A helical minibinder against a CheW-like domain

The starting design was a 64-residue helical minibinder, modelled against a CheW-like domain-containing protein from Planctomycetaceae.

Target sequence: MQNDRAIASPQKADFIQLVTFRVEDSWMGINIDHIQELNRHIEPTRVPAVDSYVSGVVHLRGEVVTLIDLRILLGYPQAESTESQKAIVVDLGDERIGMLVDHVDDVCTFSCDQIEDYPSHLHQSNYDYFESIINTDHKVISVLNIANVLSVSLTH

Starting binder sequence: MSEIMKYLEKLLEKSGKLFREIEKEGLAYLEKNGATDEEYQEFEDLFKANKKATLKALIEILEQ

Structure prediction before any mutation:
Amino acid sequence: MQNDRAIASPQKADFIQLVTFRVEDSWMGINIDHIQELNRHIEPTRVPAVDSYVSGVVHLRGEVVTLIDLRILLGYPQAESTESQKAIVVDLGDERIGMLVDHVDDVCTFSCDQIEDYPSHLHQSNYDYFESIINTDHKVISVLNIANVLSVSLTH
Amino acid sequence: MSEIMKYLEKLLEKSGKLFREIEKEGLAYLEKNGATDEEYQEFEDLFKANKKATLKALIEILEQ
């Protein structure tokens, strides 16, 4: 009774595909399965009385999307917006947010064997915004936990 | 190439739809037409390849 219904299940030794990007000097990644759009910076409509990392809302394809600033969410000093910033729109089913990042790098493929647990000494709070890291020859990529980012950003 | 796969290739070329909507439409079409496991796998491979290529092209445009 196993696995015929898991037709879309990958074989063993799976690969993961990420969009890689930077926030300040930190390399980060998001599984492309969650990504719906990449846009230039879009000036949001401000929403009063929200957490500081919420830049506001934007209208995308007839829907209202909350735009957050990952610098502020992750505890970096707030800097002025630049034309180089990009918005990465992600969703998990019916929940969607836009995330401002400093630069978008590429779409990269990694073996799941390259994925390591996120080191406990780097946890910044009880939110655990990162689920793993990938060590490469040149950089360490921190993989966002999109479910946790969405939960904090859309919670009430 | 089957008629099922020809339809799905056209579906992947549509602009203005979210990736999630394209995937849902393709999977619904496969189910409606009694697709084989091989056709499901072929669609998923095509969908992922198309998404990767689209995102790489968008990144190139955005970073000019």

The binder's third helix lay across the target's strands. Its L55, L58, I59 and L62 covered a nonpolar patch around target L38, while its K56 and E63 formed salt bridges with target D106 and K86. The loop after the first helix and the start of the second helix met target Q36, R61 and D91. All structures and effects described here came from computation, not from experiment.

The first variant changed K to Y at positions 51 and 56 and I to Q at position 61, all in the third helix. It was a far poorer predicted binder. Binder K51 had hydrogen-bonded to the backbone of target I32 and I35, and K56 had paired with target D106. The variant could not be placed reliably, so loss of these lysine anchors was only a possible explanation.

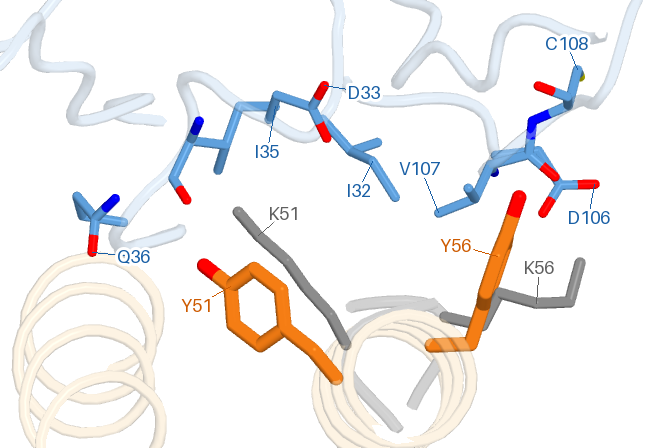
K to Y at positions 51 and 56, overlaid on the earlier pose near target I32, I35 and D106, with old side chains gray, new ones orange and target residues blue. Each close-up shows one of several predicted models, with close polar atoms joined by dashes; the text follows the consensus of the predictions, so the two can differ.

L to S at position 18, A to S at position 28 and L to E at position 62 were together predicted to impair binding. In the loop, serine only grazed target R61, against which leucine had rested. Binder E62 no longer reached target L38 and N39, and its neighbour E63 lost its bonds to target K86 and V104. Position 28 stayed clear of the interface.

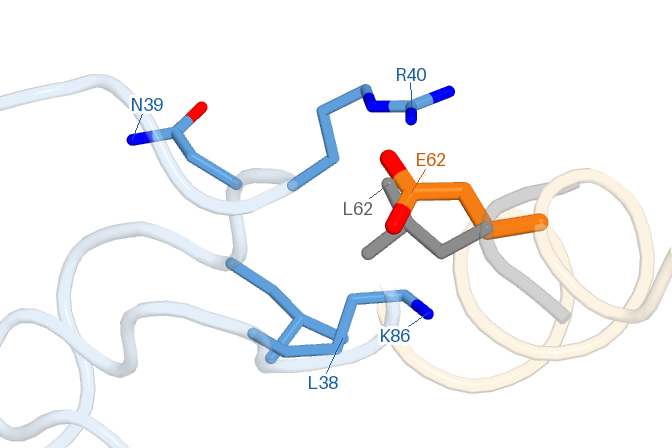
L to E at position 62, beside target L38, N39, R40 and K86.

Replacing L with K at position 18 and K with L at position 51 was expected to reduce affinity sharply. Binder K18 still lay against target R61. L51 touched target I32, but a hydrocarbon side chain cannot donate the lysine's hydrogen bonds to the target backbone. Binder R20 also exchanged its bonds with target D91 and G93 for one to the backbone of target D33.

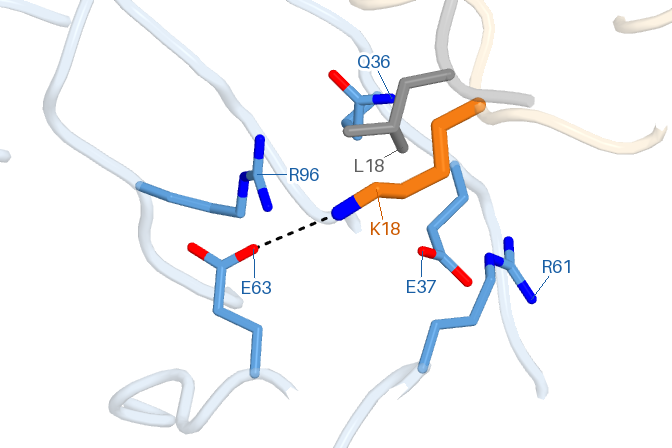
L to K at position 18, near target Q36, E37 and R61.

A variant with G to W at position 16 and I to M at position 59 was a poorer predicted binder. Methionine kept the isoleucine's partners and added target D105. Glycine had bonded through its backbone to target R61, whereas tryptophan met target I32, I35 and Q36 in a shifted pose. Binder K51 lost its hydrogen bonds there, perhaps displaced by the large ring.

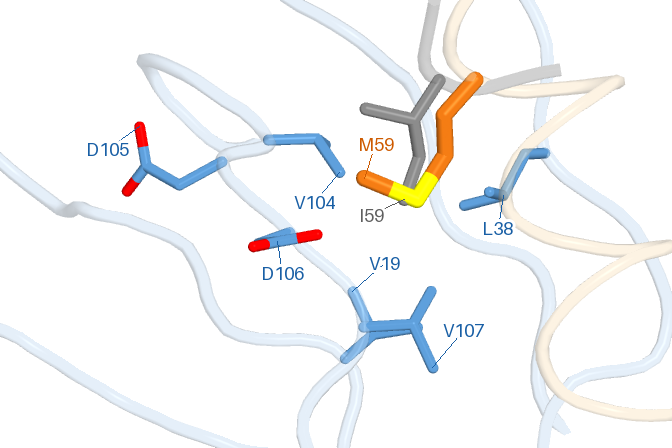
I to M at position 59, among target L38, V104, D105 and D106.

Next came K to V at position 52 and E to N at position 63, which were predicted to improve binding. Valine stayed against target V107 without the lysine's hydrogen bond to target T109. Asparagine kept the bond to the backbone of target V104 but gave up the salt bridge with target K86. A new hydrogen bond from binder K56 to the backbone of target V107 may have outweighed these losses. This variant replaced the starting design as the current lead.

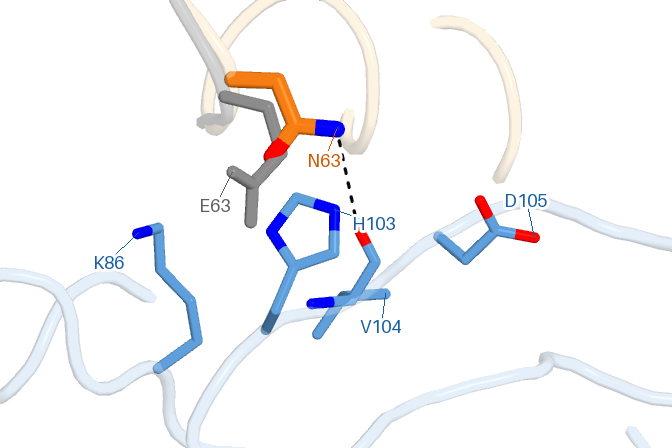
E to N at position 63, beside target K86, H103 and V104.

On that background, F to L at position 19 and L to T at position 62 were expected to reduce affinity. Phenylalanine, at the start of the second helix, had lain against target Q36, where leucine found no lasting contact. The short threonine held target R40 and K86 but not L38. The binder shifted, and its G16 and L18 lost their contacts with target R61.

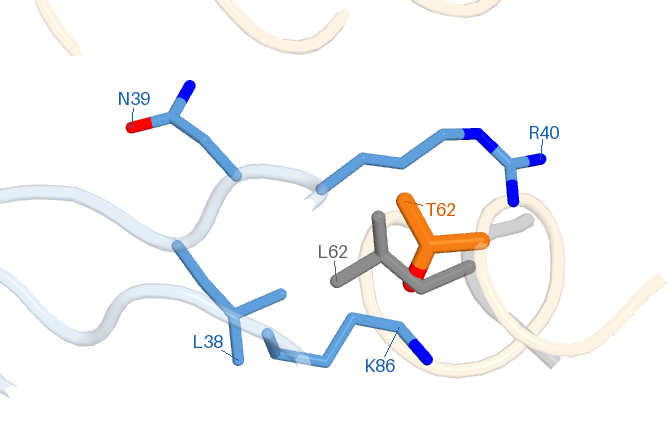
L to T at position 62, with target L38, N39, R40 and K86.

Changing L to Y at position 58, I to R at position 61 and L to F at position 62 left predicted binding about the same, and the current lead stood. Tyrosine made fuller contact with target L38, and phenylalanine kept all the partners of L62. Binder position 61 bonded to target R40 through its backbone, which probably explained its tolerance of a different side chain.

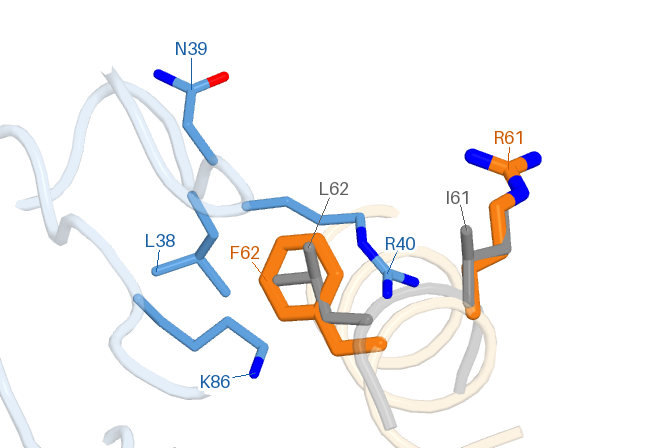
L to F at position 62 and I to R at position 61, near target L38, R40 and K86.

The variant with L to G at position 18, K to R at position 48 and I to E at position 61 was a better predicted binder and became the current lead. In the third helix, R48 kept the salt bridge with target D33 and added a hydrogen bond to target Q17, as arginine's branched head allows. Glycine gave up the leucine's packing against target E37 and R61, but nearby binder E21 gained bonds to target Q36 and R96. Binder E61 retained the backbone bond to target R40. No single replacement could be credited.

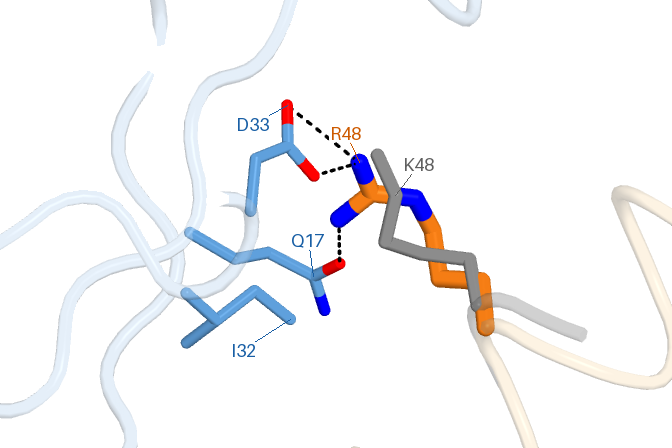
K to R at position 48, beside target Q17, I32 and D33.

R to F at position 20 with D to N at position 45 made little difference to expected affinity and was not kept. In the second helix, phenylalanine lay against target D91 and G93 as arginine had, and the backbone bond to target Q36 survived, suggesting that the charge was dispensable. Position 45 had no lasting target contact.

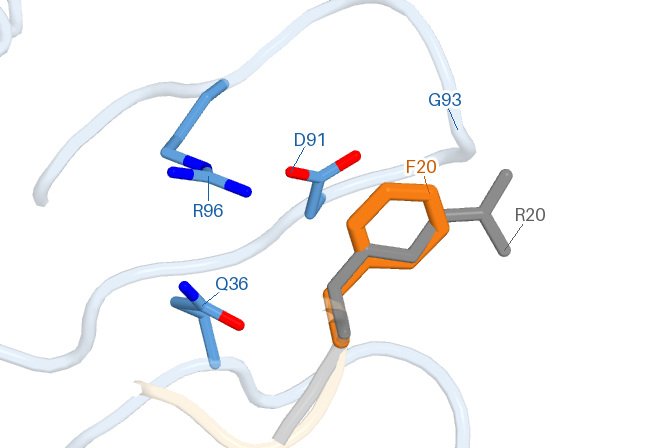
R to F at position 20, near target Q36, D91 and G93.

For D to E at position 45 and L to Q at position 62, predicted binding was essentially unchanged, as was the current lead. Position 45 again stood apart, and glutamine lay along target R40 and K86, though without the backbone bond to R40. Position 62 apparently did not require a strictly nonpolar residue.

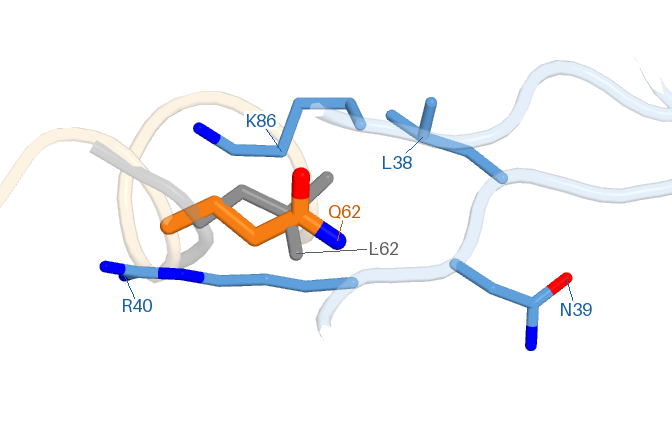
L to Q at position 62, beside target R40 and K86.

S to A at position 15 and K to Q at position 17 were expected to enhance affinity. The loop lysine had only brushed the like-charged target R61, whereas glutamine settled against target E37 and L38 and hydrogen-bonded to the L38 backbone. Binder G16 released target R61, and G18 formed a backbone-to-backbone bond with target Q36. Closer pairing with this strand was the likely gain, although A15, without contacts of its own, may have helped shape the end of the first helix. Both replacements were carried forward.

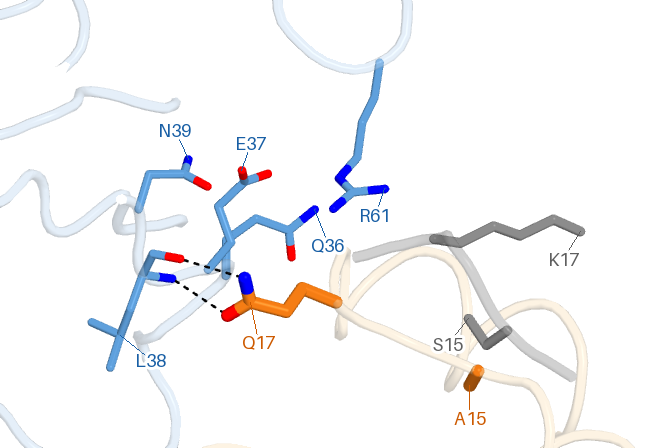
K to Q at position 17 and S to A at position 15, with the old binder overlaid on the new pose near target Q36, E37, L38 and R61.

The combination of I to K at position 59 and L to E at position 62 was predicted to impair binding severely. Lysine left target L38 and V104 for D105 and D106, and binder N63 lost its bond to target V104. Binder E62 gained a salt bridge with target K86, which seemingly could not repay the lost nonpolar packing.

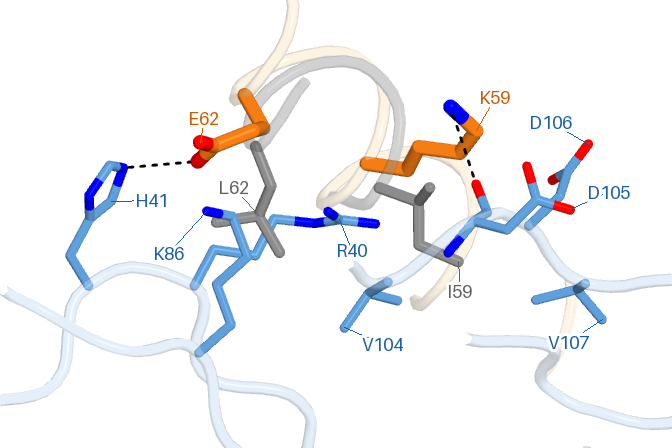
I to K at position 59 and L to E at position 62, near target K86, V104, D105 and D106.

R to N at position 48, I to Y at position 59 and L to K at position 62 gave a much poorer predicted binder. Asparagine kept the hydrogen bond to target Q17 but not the salt bridge with target D33. Tyrosine turned toward target D105, and neither it nor binder L55 reached target L38. Binder K62 also placed a positive charge beside target R40 and K86. Any of these could have contributed.

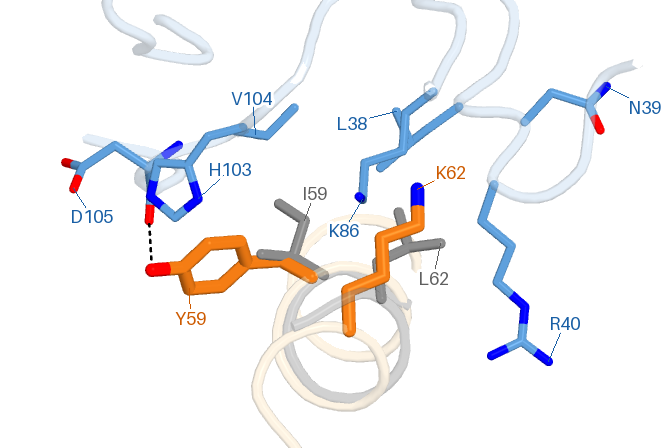
I to Y at position 59 and L to K at position 62, among target L38, R40, K86 and D105.

Another variant carried Q to N at position 17, Q to Y at position 41 and N to Y at position 63. Its expected affinity was about that of the current lead, which was retained. Binder N17 and Y63 preserved the hydrogen bonds to the backbones of target L38 and V104, and Y41 lay outside the interface. Added bonds to target N39, R61 and H103 brought no evident net benefit.

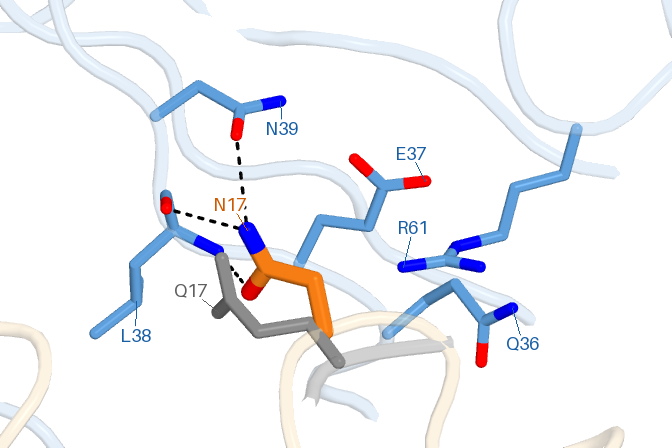
Q to N at position 17, beside target E37, L38, N39 and R61.

With L to F at position 11 and L to V at position 58, binding was predicted to improve, and the variant became the current lead. Leucine 58 of the binder had by then lost steady contact, but valine rested on target L38. Binder L55 and L62 also gained target V107 and N39, respectively. The smaller side chain may have let the helix seat better, though an indirect effect of F11, in the first helix and off the interface, could not be excluded.

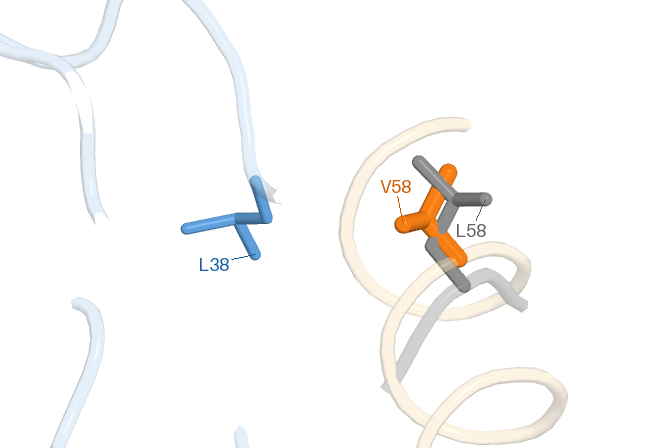
L to V at position 58, next to target L38.

Q to E at position 17 together with K to P at position 56 was expected to reduce affinity. Glutamate reproduced the glutamine's contacts. Proline still touched target V107 but lost both the hydrogen bond to its backbone and the salt bridge with target D106. As proline also strains helices, it was the likelier cause.

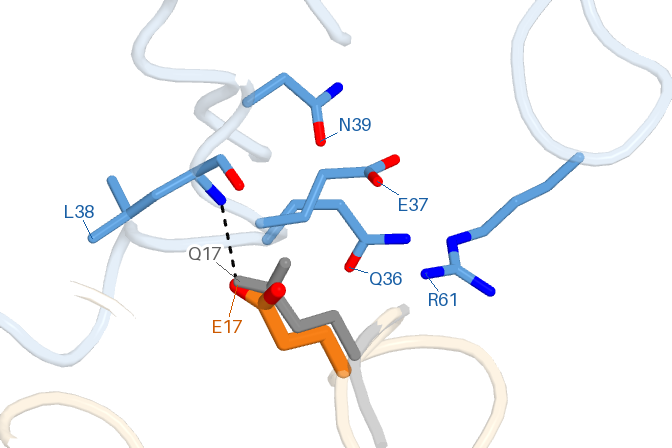
Q to E at position 17, near target E37, L38 and R61.

The variant with E to R at position 21 and V to L at position 58 was a poorer predicted binder. In the second helix, glutamate had bonded to target Q36 and R96 despite lying near target E63. Arginine lost both bonds and approached the positive target R61. The restored leucine scarcely reached target L38, and the contacts that binder L55 and L62 had gained alongside valine disappeared.

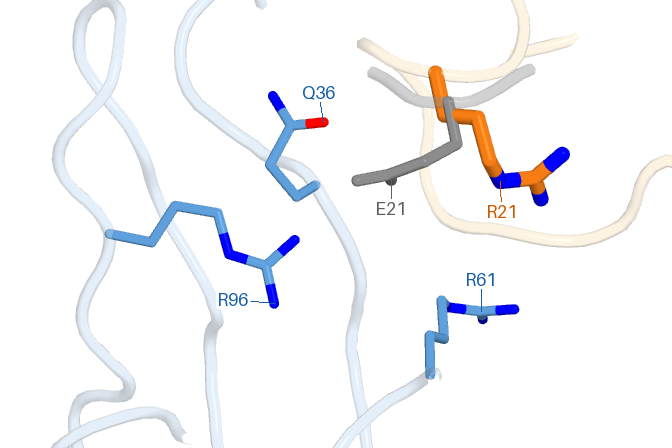
E to R at position 21, with target Q36, R61 and R96.

The best design was therefore the variant that introduced F11 and V58, a far better predicted binder than the start, with a confidently modelled interface. It also carried A15, Q17, G18, R48, V52, E61 and N63.

Final binder sequence: MSEIMKYLEKFLEKAGQGFREIEKEGLAYLEKNGATDEEYQEFEDLFRANKVATLKAVIEELNQ

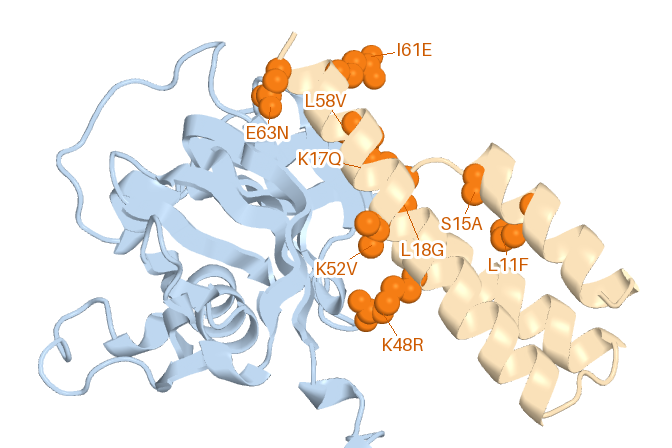
The final complex, with the target pale blue, the binder pale orange and the side chains that differ from the start as orange spheres.

The predictions favored a helix presenting aliphatic side chains, binder V52, L55, V58 and I59, to the patch formed by target I32, I35, L38, V104 and V107. Around it they favored positive anchors: binder R48 for target D33, K51 for the backbone of target I32 and I35, and K56 for target D106. At binder position 62, uncharged leucine, phenylalanine and glutamine fared alike. Along the target strand from Q36 to L38, the preferred binder had an amide at position 17, glycine at 18, phenylalanine at 19 and an acid at 21 that also reached target R96.

Because the replacements came in groups, the cautions remained inferences. The predictions disfavored variants that removed the binder's lysine at 51 or 56, put a longer or charged residue at 59, placed a charge or threonine at 62, added bulk at 16 or reversed the charge at 21.